A binder for this site has to cover a broad helical surface where hydrocarbon and aromatic side chains lie among arginines. Burying nonpolar surface is generally favorable, but burying a polar group without a partner is costly. The target is a C6 finger domain-containing protein from the Colletotrichum spaethianum species complex, and the binder is a 63-residue minibinder with two helices. Every structure and binding effect described here is predicted by computation, not measured.

Target sequence: MAATSSATHVQSPSEQIPRPSDSRYTEELSQQLQAWSDLIPGSVRPDFDAGNASEHDAIILLRFHAAGDIIFRPTLISVLRRSALEPCDAESIDKATRCLHHCRAYLSIVELRAQAPHASLEITLHSALAAILLLTRAALSSWLCEKREVEGIELLQEQTIHLLRKWAFTGSSIEAMLNVALSIREKYNLLK

Starting binder: MRRRRRRSREVREWERRFHRLVVKILPHHKRARKENGEDDSEEGVILSYLAELYFFDFLESRR

Modelled complex:
Amino acid sequence: MAATSSATHVQSPSEQIPRPSDSRYTEELSQQLQAWSDLIPGSVRPDFDAGNASEHDAIILLRFHAAGDIIFRPTLISVLRRSALEPCDAESIDKATRCLHHCRAYLSIVELRAQAPHASLEITLHSALAAILLLTRAALSSWLCEKREVEGIELLQEQTIHLLRKWAFTGSSIEAMLNVALSIREKYNLLK
Amino acid sequence: MRRRRRRSREVREWERRFHRLVVKILPHHKRARKENGEDDSEEGVILSYLAELYFFDFLESRR
């Protein structure tokens, strides 16, 4: 074997030393995100108990949940592609569920950032569209449909559509987002 | 020193930690999307705005 060194030990990337598993690195990134949240300076720490839900509080929470969504989203999509006959291991289900948690939390906060125009409004609404797409797909998944995170999906769909409609001026990109959200609801109603 | 200056510095350092984290998250996510083959579906079209989520967070952190 070594005598045929022209074949070399250069192998396809999939056969080399595995990278730290995507699962392990995903967990490390999530732990770093949590540490960032735990270190929030007192001067900017959200205080919802005192009725002090400001726009800055919403920005911080949306940032946290957007990052959590992105960290776990590939695992969620992997699970969403599984048929009822393709087993998912418990670790993948857990990570997918953590993505859904962030998506749902994002939607619960996004209205606070969408009350008035600002430079990030379009991107914020686009992120809400992504969240409702993922939650709706999870509500149709054999592996995820019973998760707490997708309870009341029809109400979440209506709330998201209502928010998009508020900003969906003729010819705007938000109007296109609204049409996608309406299509998502229609497909859900055909497949539920 | 004024409290506004100290608060701004502490907050900026905390925001820089988030930026460094996002720099790690986005390449990881991009690799995982490729491995999943995500670019050829309706989901892929919607989710192609992932860089815009990063852009939003990045812009907010630079304030």
């Amino acid at each position: 074997m070594a005598a045929t060194s022209s074949a070399t030990h250069v192998q396809s990337p999939s056969e080399q030393i595995p990278r730290p598993s995507d699962s392990r690195y995903t967990e490390e990134l999530s732990q770093q995100l949590q540490a960032w949240s735990d270190l929030i300076p007192g001067s900017v720490r959200p205080d919802f108990d005192a009725g002090n839900a400001s726009e800055h509080d919403a920005i911080i929470l949306l940032r946290f949940h957007a990052a959590g969504d992105i960290i776990f989203r590939p695992t969620l999509i992997s699970v969403l592609r599984r048929s009822a006959l393709e087993p998912c291991d418990a670790e993948s289900i857990d990570k997918a569920t953590r993505c859904l948690h962030h998506c749902r939390a994002y939607l619960s906060i996004v209205e606070l950032r969408a009350q008035a125009p600002h430079a990030s409004l379009e991107i914020t609404l686009h992120s809400a569209l992504a969240a409702i797409l993922l939650l709706t797909r999870a509500a149709l998944s054999s592996w995820l449909c019973e998760k707490r995170e997708v309870e009341g999906i029809e109400l979440l769909q209506e709330q998201t559509i209502h928010l998009l409609r508020k900003w969906a001026f003729t010819g705007s990109s938000i109007e296109a987002m609204l049409n996608v959200a309406l299509s998502i609801r229609e497909k859900y109603n055909l497949l539920k | 020193m004024r409290r506004r200056r100290r608060r701004s510095r502490e907050v900026r350092e905390w925001e820089r930690r988030f930026h460094r984290l996002v720099v790690k998250i986005l390449p990881h996510h991009k690799r995982a999307r490729k491995e999943n083959g995500e670019d050829d579906s309706e989901e892929g079209v919607i989710l192609s705005y992932l860089a815009e989520l990063y852009f939003f967070d990045f812009l907010e952190s630079r304030r």

The binder's first helix runs along the target from Pro41 past Trp36 to Pro74, and its second reaches His126 through Arg137. Each trial makes substitutions in the template, the best binder so far, and is compared with it.

Trial 1 combines E38G and E60R, both in loops. Binder Glu38 rests on target Ile77, while Glu60 only grazes target Ser120. Predicted affinity is lower. Gly38 makes a backbone hydrogen bond to target Arg81, binder Asp39 takes over at Ile77, and Arg60 finds no lasting partner. A looser loop may be responsible, but the substitutions cannot be separated.

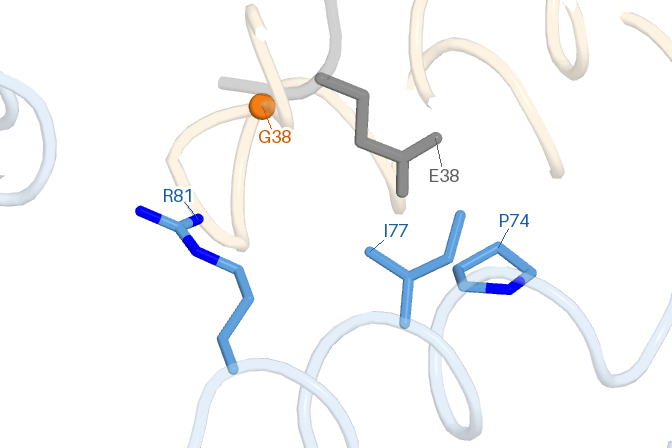
E38G near target Pro74, Ile77 and Arg81, with the old side chain gray, the new one orange and target residues blue. In every panel, a dashed line is a polar contact in that particular model; the text goes by what most predictions agree on, which may be fewer bonds.

Trial 2 is V11W, in the first helix, where the valine touches target Val44. The variant ranks far worse. The tryptophan lies against target Ile59 and Ile60 instead, suggesting that a large ring cannot sit where the valine does.

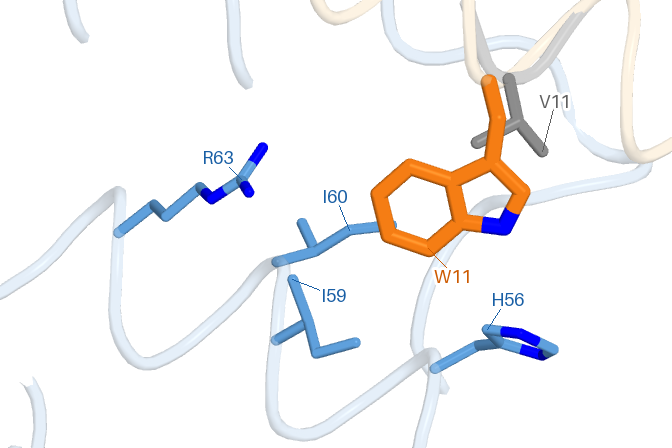
V11W with target His56, Ile59, Ile60 and Arg63, the old binder overlaid on the new pose.

Trial 3 pairs G37E with I46W. The backbone of loop residue Gly37 hydrogen-bonds to target Arg81, and Ile46, in the second helix, lightly brushes target Leu133 and Val180. Predicted affinity is much lower. The variant cannot be placed reliably on the target, so lost glycine flexibility and crowding by tryptophan remain only possibilities.

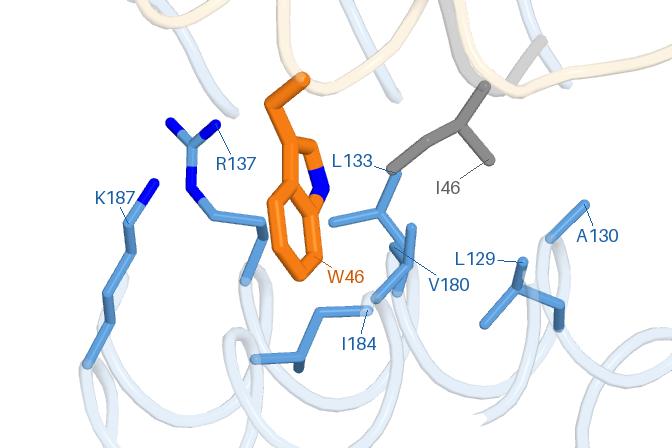
I46W overlaid on the earlier design's pose, near target Leu133, Arg137 and Val180.

Trial 4 makes V11S and E15D in the first helix. Val11 contacts target Val44, and Glu15 forms a salt bridge with target Arg63. The pair is expected to hurt greatly. Asp15 keeps the bridge, but Ser11 merely skims target His56. Lost nonpolar contact is a plausible cause, though aspartate also suits helices less well than glutamate.

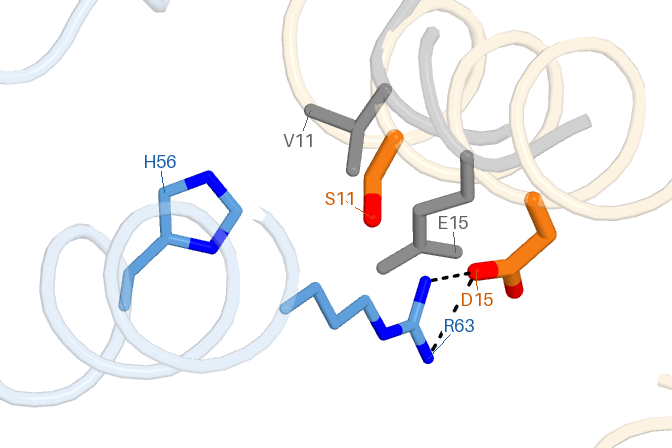
V11S and E15D with target His56 and Arg63, the old binder overlaid on the new pose.

Trial 5 joins V11T to L21M. Val11 again starts on target Val44, while Leu21, further along the helix, lies on target Gln32 and Leu33. This ranks far worse. Met21 keeps those neighbors and adds target Trp36, whereas Thr11 hardly reaches target Pro41 and Ser43. Methionine may contribute, but the variants together suggest that position 11 needs a compact, wholly nonpolar side chain.

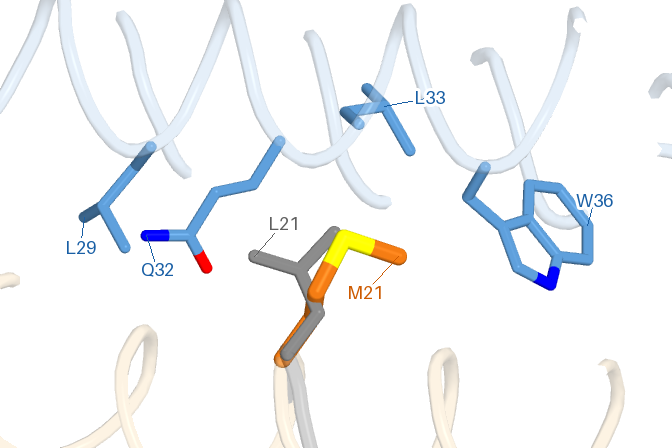
L21M beside target Leu29, Gln32, Leu33 and Trp36.

Trial 6 is F18L, replacing a first-helix ring that sits against target Trp36, Arg63 and Ala67. Predicted affinity is lower. Leucine retains Trp36 and Arg63 but misses Ala67, so the broader aromatic face probably fills this space better.

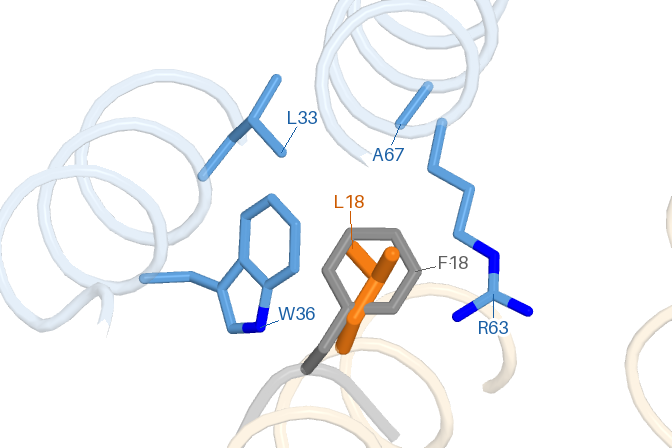
F18L among target Leu33, Trp36, Arg63 and Ala67.

Trial 7 makes Y49A and F56R in the second helix. Tyr49 leans on target His126, and Phe56 has only slight contact with target Ile123. The ranking is about the same. Neither new side chain holds a contact, while binder Phe55 gains one with target Ala66. Both original rings appear dispensable.

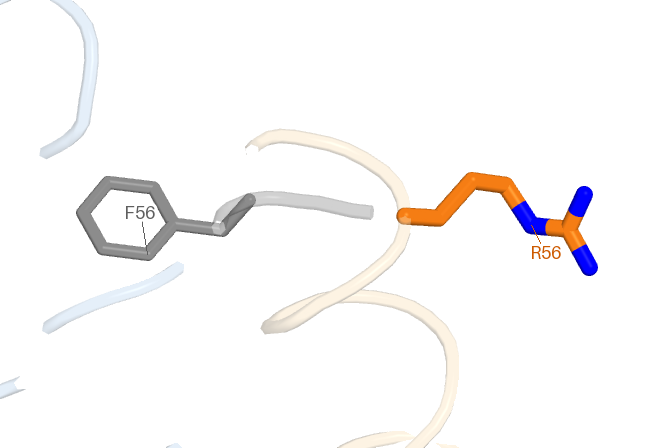
F56R, with the old binder overlaid on the new pose and no target residue close enough to draw.

Trial 8 is L21I, at the leucine lying on target Gln32 and Leu33. The substitution is expected to hurt. Isoleucine touches Gln32 and target Trp36 but gives up Leu33. Since the two residues are isomers, shape is the likely issue: isoleucine branches closer to the backbone.

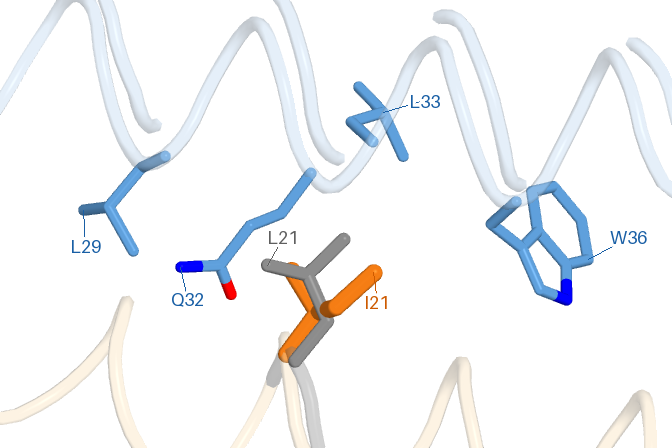
L21I beside target Leu29, Gln32, Leu33 and Trp36.

Trial 9 tests E60L, at the glutamate grazing target Ser120. Predicted affinity is essentially unchanged. Leucine finds no stable contact, so this position seems peripheral. That shifts suspicion in trial 1 toward E38G, although arginine need not behave like leucine.

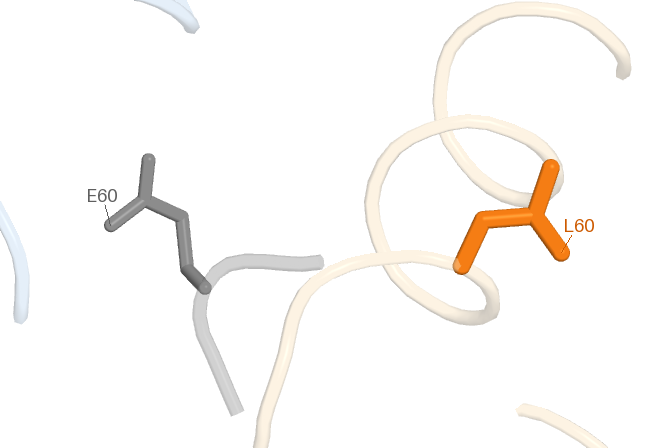
E60L, with the old binder overlaid on the new pose and no target residue near enough to show.

Trial 10 combines R31Y and E38D. Arg31, in the first helix, sits near the like charge of target Arg19, and Glu38 rests on target Ile77. The variant ranks worse. Tyr31 meets target Pro20, while the shorter Asp38 scarcely reaches Ile77 and Arg81. Weaker loop packing may outweigh any relief of repulsion, but neither substitution is isolated.

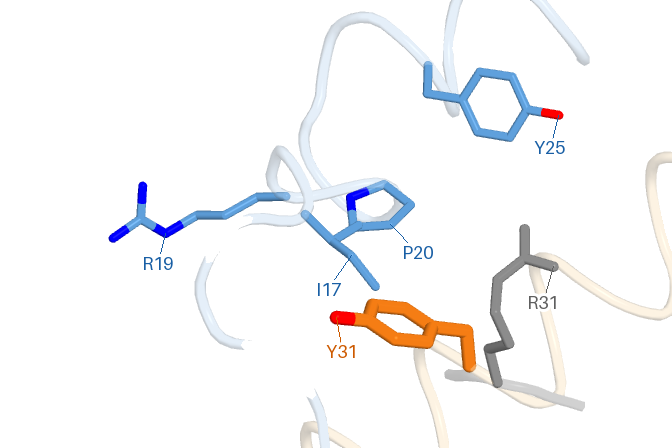
R31Y near target Ile17, Arg19, Pro20 and Tyr25.

Trial 11 brings together H28R and E38G. His28, in the first helix, lies against target Tyr25 and Leu29 and hydrogen-bonds to target Thr26; Glu38 touches target Ile77. Predicted affinity is far lower, and no trustworthy pose emerges. The drop exceeds that of trial 1, which shares E38G, hinting that a long, charged arginine fits poorly in the histidine's place.

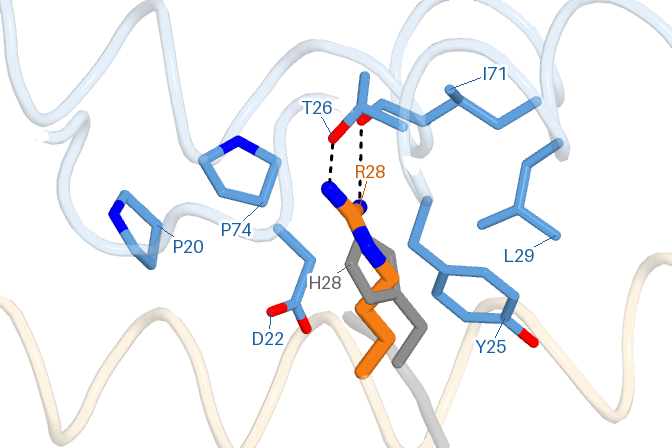
H28R near target Asp22, Tyr25, Thr26 and Leu29.

Trial 12 is Y54F, at a second-helix tyrosine with no persistent target contact. Predicted affinity is higher, and this variant becomes the template. Phe54 settles against target Ala66, Ala67 and Ile70. Removing the hydroxyl probably lets the ring enter this nonpolar patch without burying an unpaired polar group.

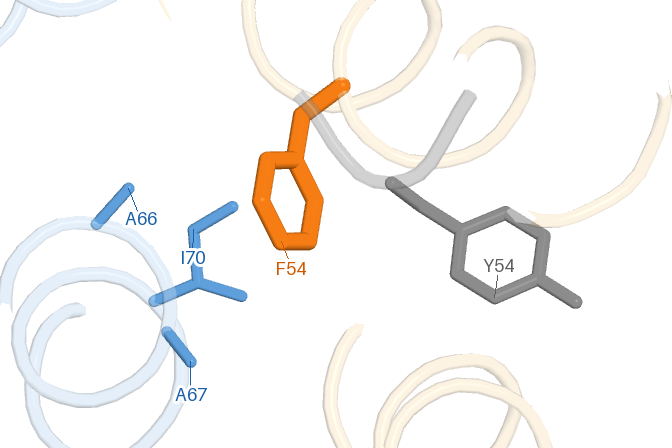
Y54F with target Ala66, Ala67 and Ile70.

Trial 13 makes H29Q in the first helix, where the histidine contacts target Ile70. It ranks far worse. Glutamine still touches Ile70, and binder Ile46 loses target Leu133. These contacts do not readily explain so large a drop; the ring's rigid shape may matter.

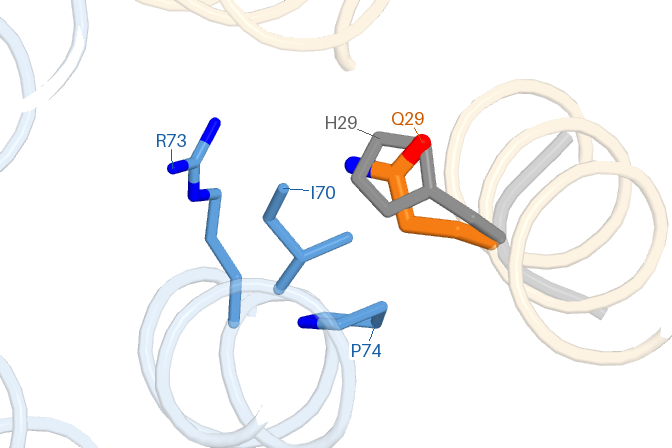
H29Q near target Ile70, Arg73 and Pro74.

Trial 14 pairs G44E with L50Q in the second helix. Gly44 has no regular partner, while Leu50 lies on target His126, Leu129 and Ala130. The pair is expected to help, and both substitutions join Phe54 in the template. Glu44 forms a salt bridge with target Arg81. Gln50 keeps His126 and Ala130 and hydrogen-bonds to target Arg73 and Ser127. Each plausibly supplies a partner for polar target groups, and replacing glycine may steady the helix, but the credit cannot be divided.

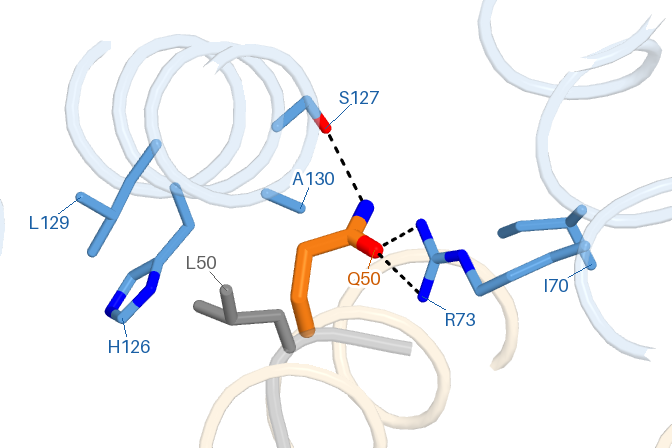
L50Q among target Arg73, His126, Ser127 and Ala130.

Trial 15 is R62L, in the binder's tail, where the arginine makes no sustained target contact. Predicted affinity is lower. Leucine makes none either, but elsewhere binder Ile25 loses target Leu29, and binder His29 loses a hydrogen bond to the backbone of target Ile70. Local contacts offer no explanation, so the effect may be indirect.

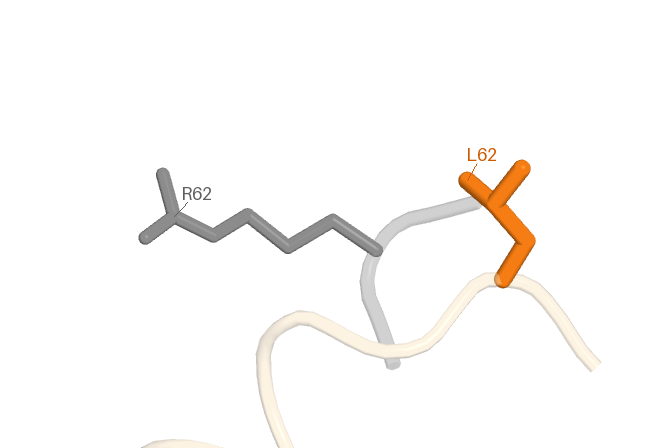
R62L, with the old binder overlaid on the new pose and no target residue within drawing range.

Trial 16 combines H28M with R62L. His28 touches target Tyr25, Thr26 and Leu29 and hydrogen-bonds to Thr26, while Arg62 has no partner. The combination ranks worse. Met28 keeps the packing and adds target Ile71 but forfeits the hydrogen bond; Leu62 remains unengaged. Since R62L alone also ranks worse, methionine's own effect is uncertain.

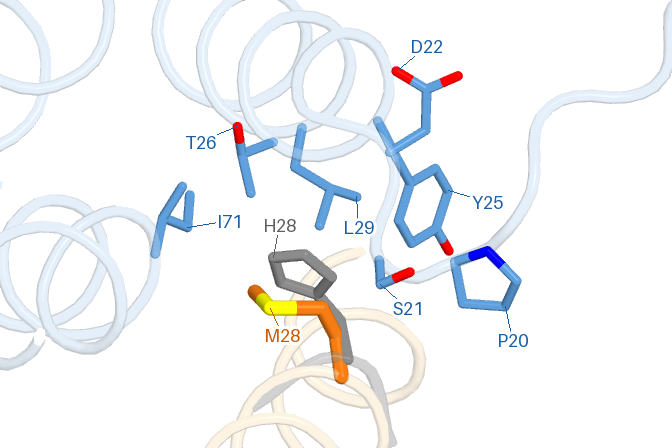
H28M near target Tyr25, Thr26, Leu29 and Ile71.

Trial 17 makes A32V and F58Q. Ala32, in the first helix, touches target Pro74, and Phe58, in the second, lies against target Arg63. Predicted affinity stays about level, so the template is kept. Val32 adds target Asp22, Gln58 hydrogen-bonds to Arg63, and binder Glu38 loses target Ile77. Gains and losses may simply cancel.

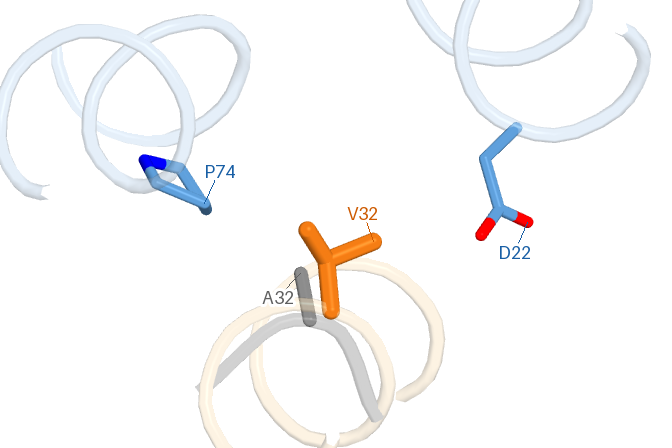
A32V with target Asp22 and Pro74.

The best design overall is the variant from trial 14, carrying G44E, L50Q and Y54F. It ranks far better than the starting binder, and its interface is predicted with confidence.

Final binder: MRRRRRRSREVREWERRFHRLVVKILPHHKRARKENGEDDSEEEVILSYQAELFFFDFLESRR

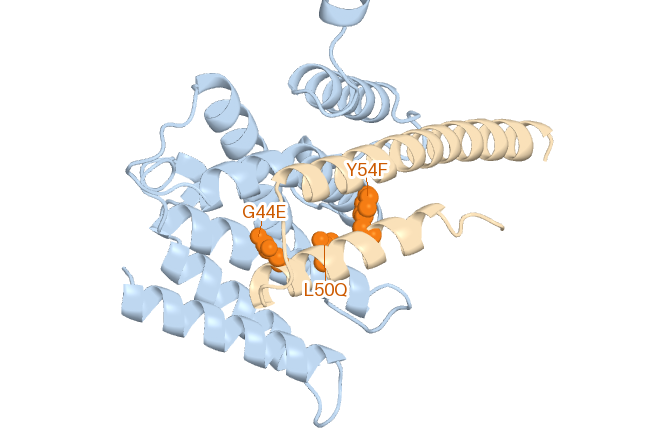
The whole final complex, target pale blue and binder pale orange, with side chains that differ from the start as orange spheres.

Along the first helix, the predictions favor closely fitted side chains: a compact valine at binder position 11 near target Pro41 and Val44, phenylalanine at 18 between target Trp36, Arg63 and Ala67, and leucine at 21 on target Leu33. Binder Trp14, never varied, makes extensive contact from target Trp36 to Val44. Histidine is preferred at 29, against target Ile70, and less certainly at 28, beside target Thr26. Binder Gly37 and Glu38 seem worth keeping, though neither is tested alone.

On the second helix, the predictions favor a nonpolar ring at 54 for target Ala66, Ala67 and Ile70. As a pair, they also favor glutamate at 44 for target Arg81 and glutamine at 50 for target Arg73 and Ser127. Binder positions 32, 49, 56, 58 and 60 appear more tolerant. The predictions argue against bulk or polarity at 11, leucine at 18, isoleucine at 21, glutamine at 29, a ring hydroxyl at 54, and leucine in place of Arg62, even though that arginine has no steady hold on the target.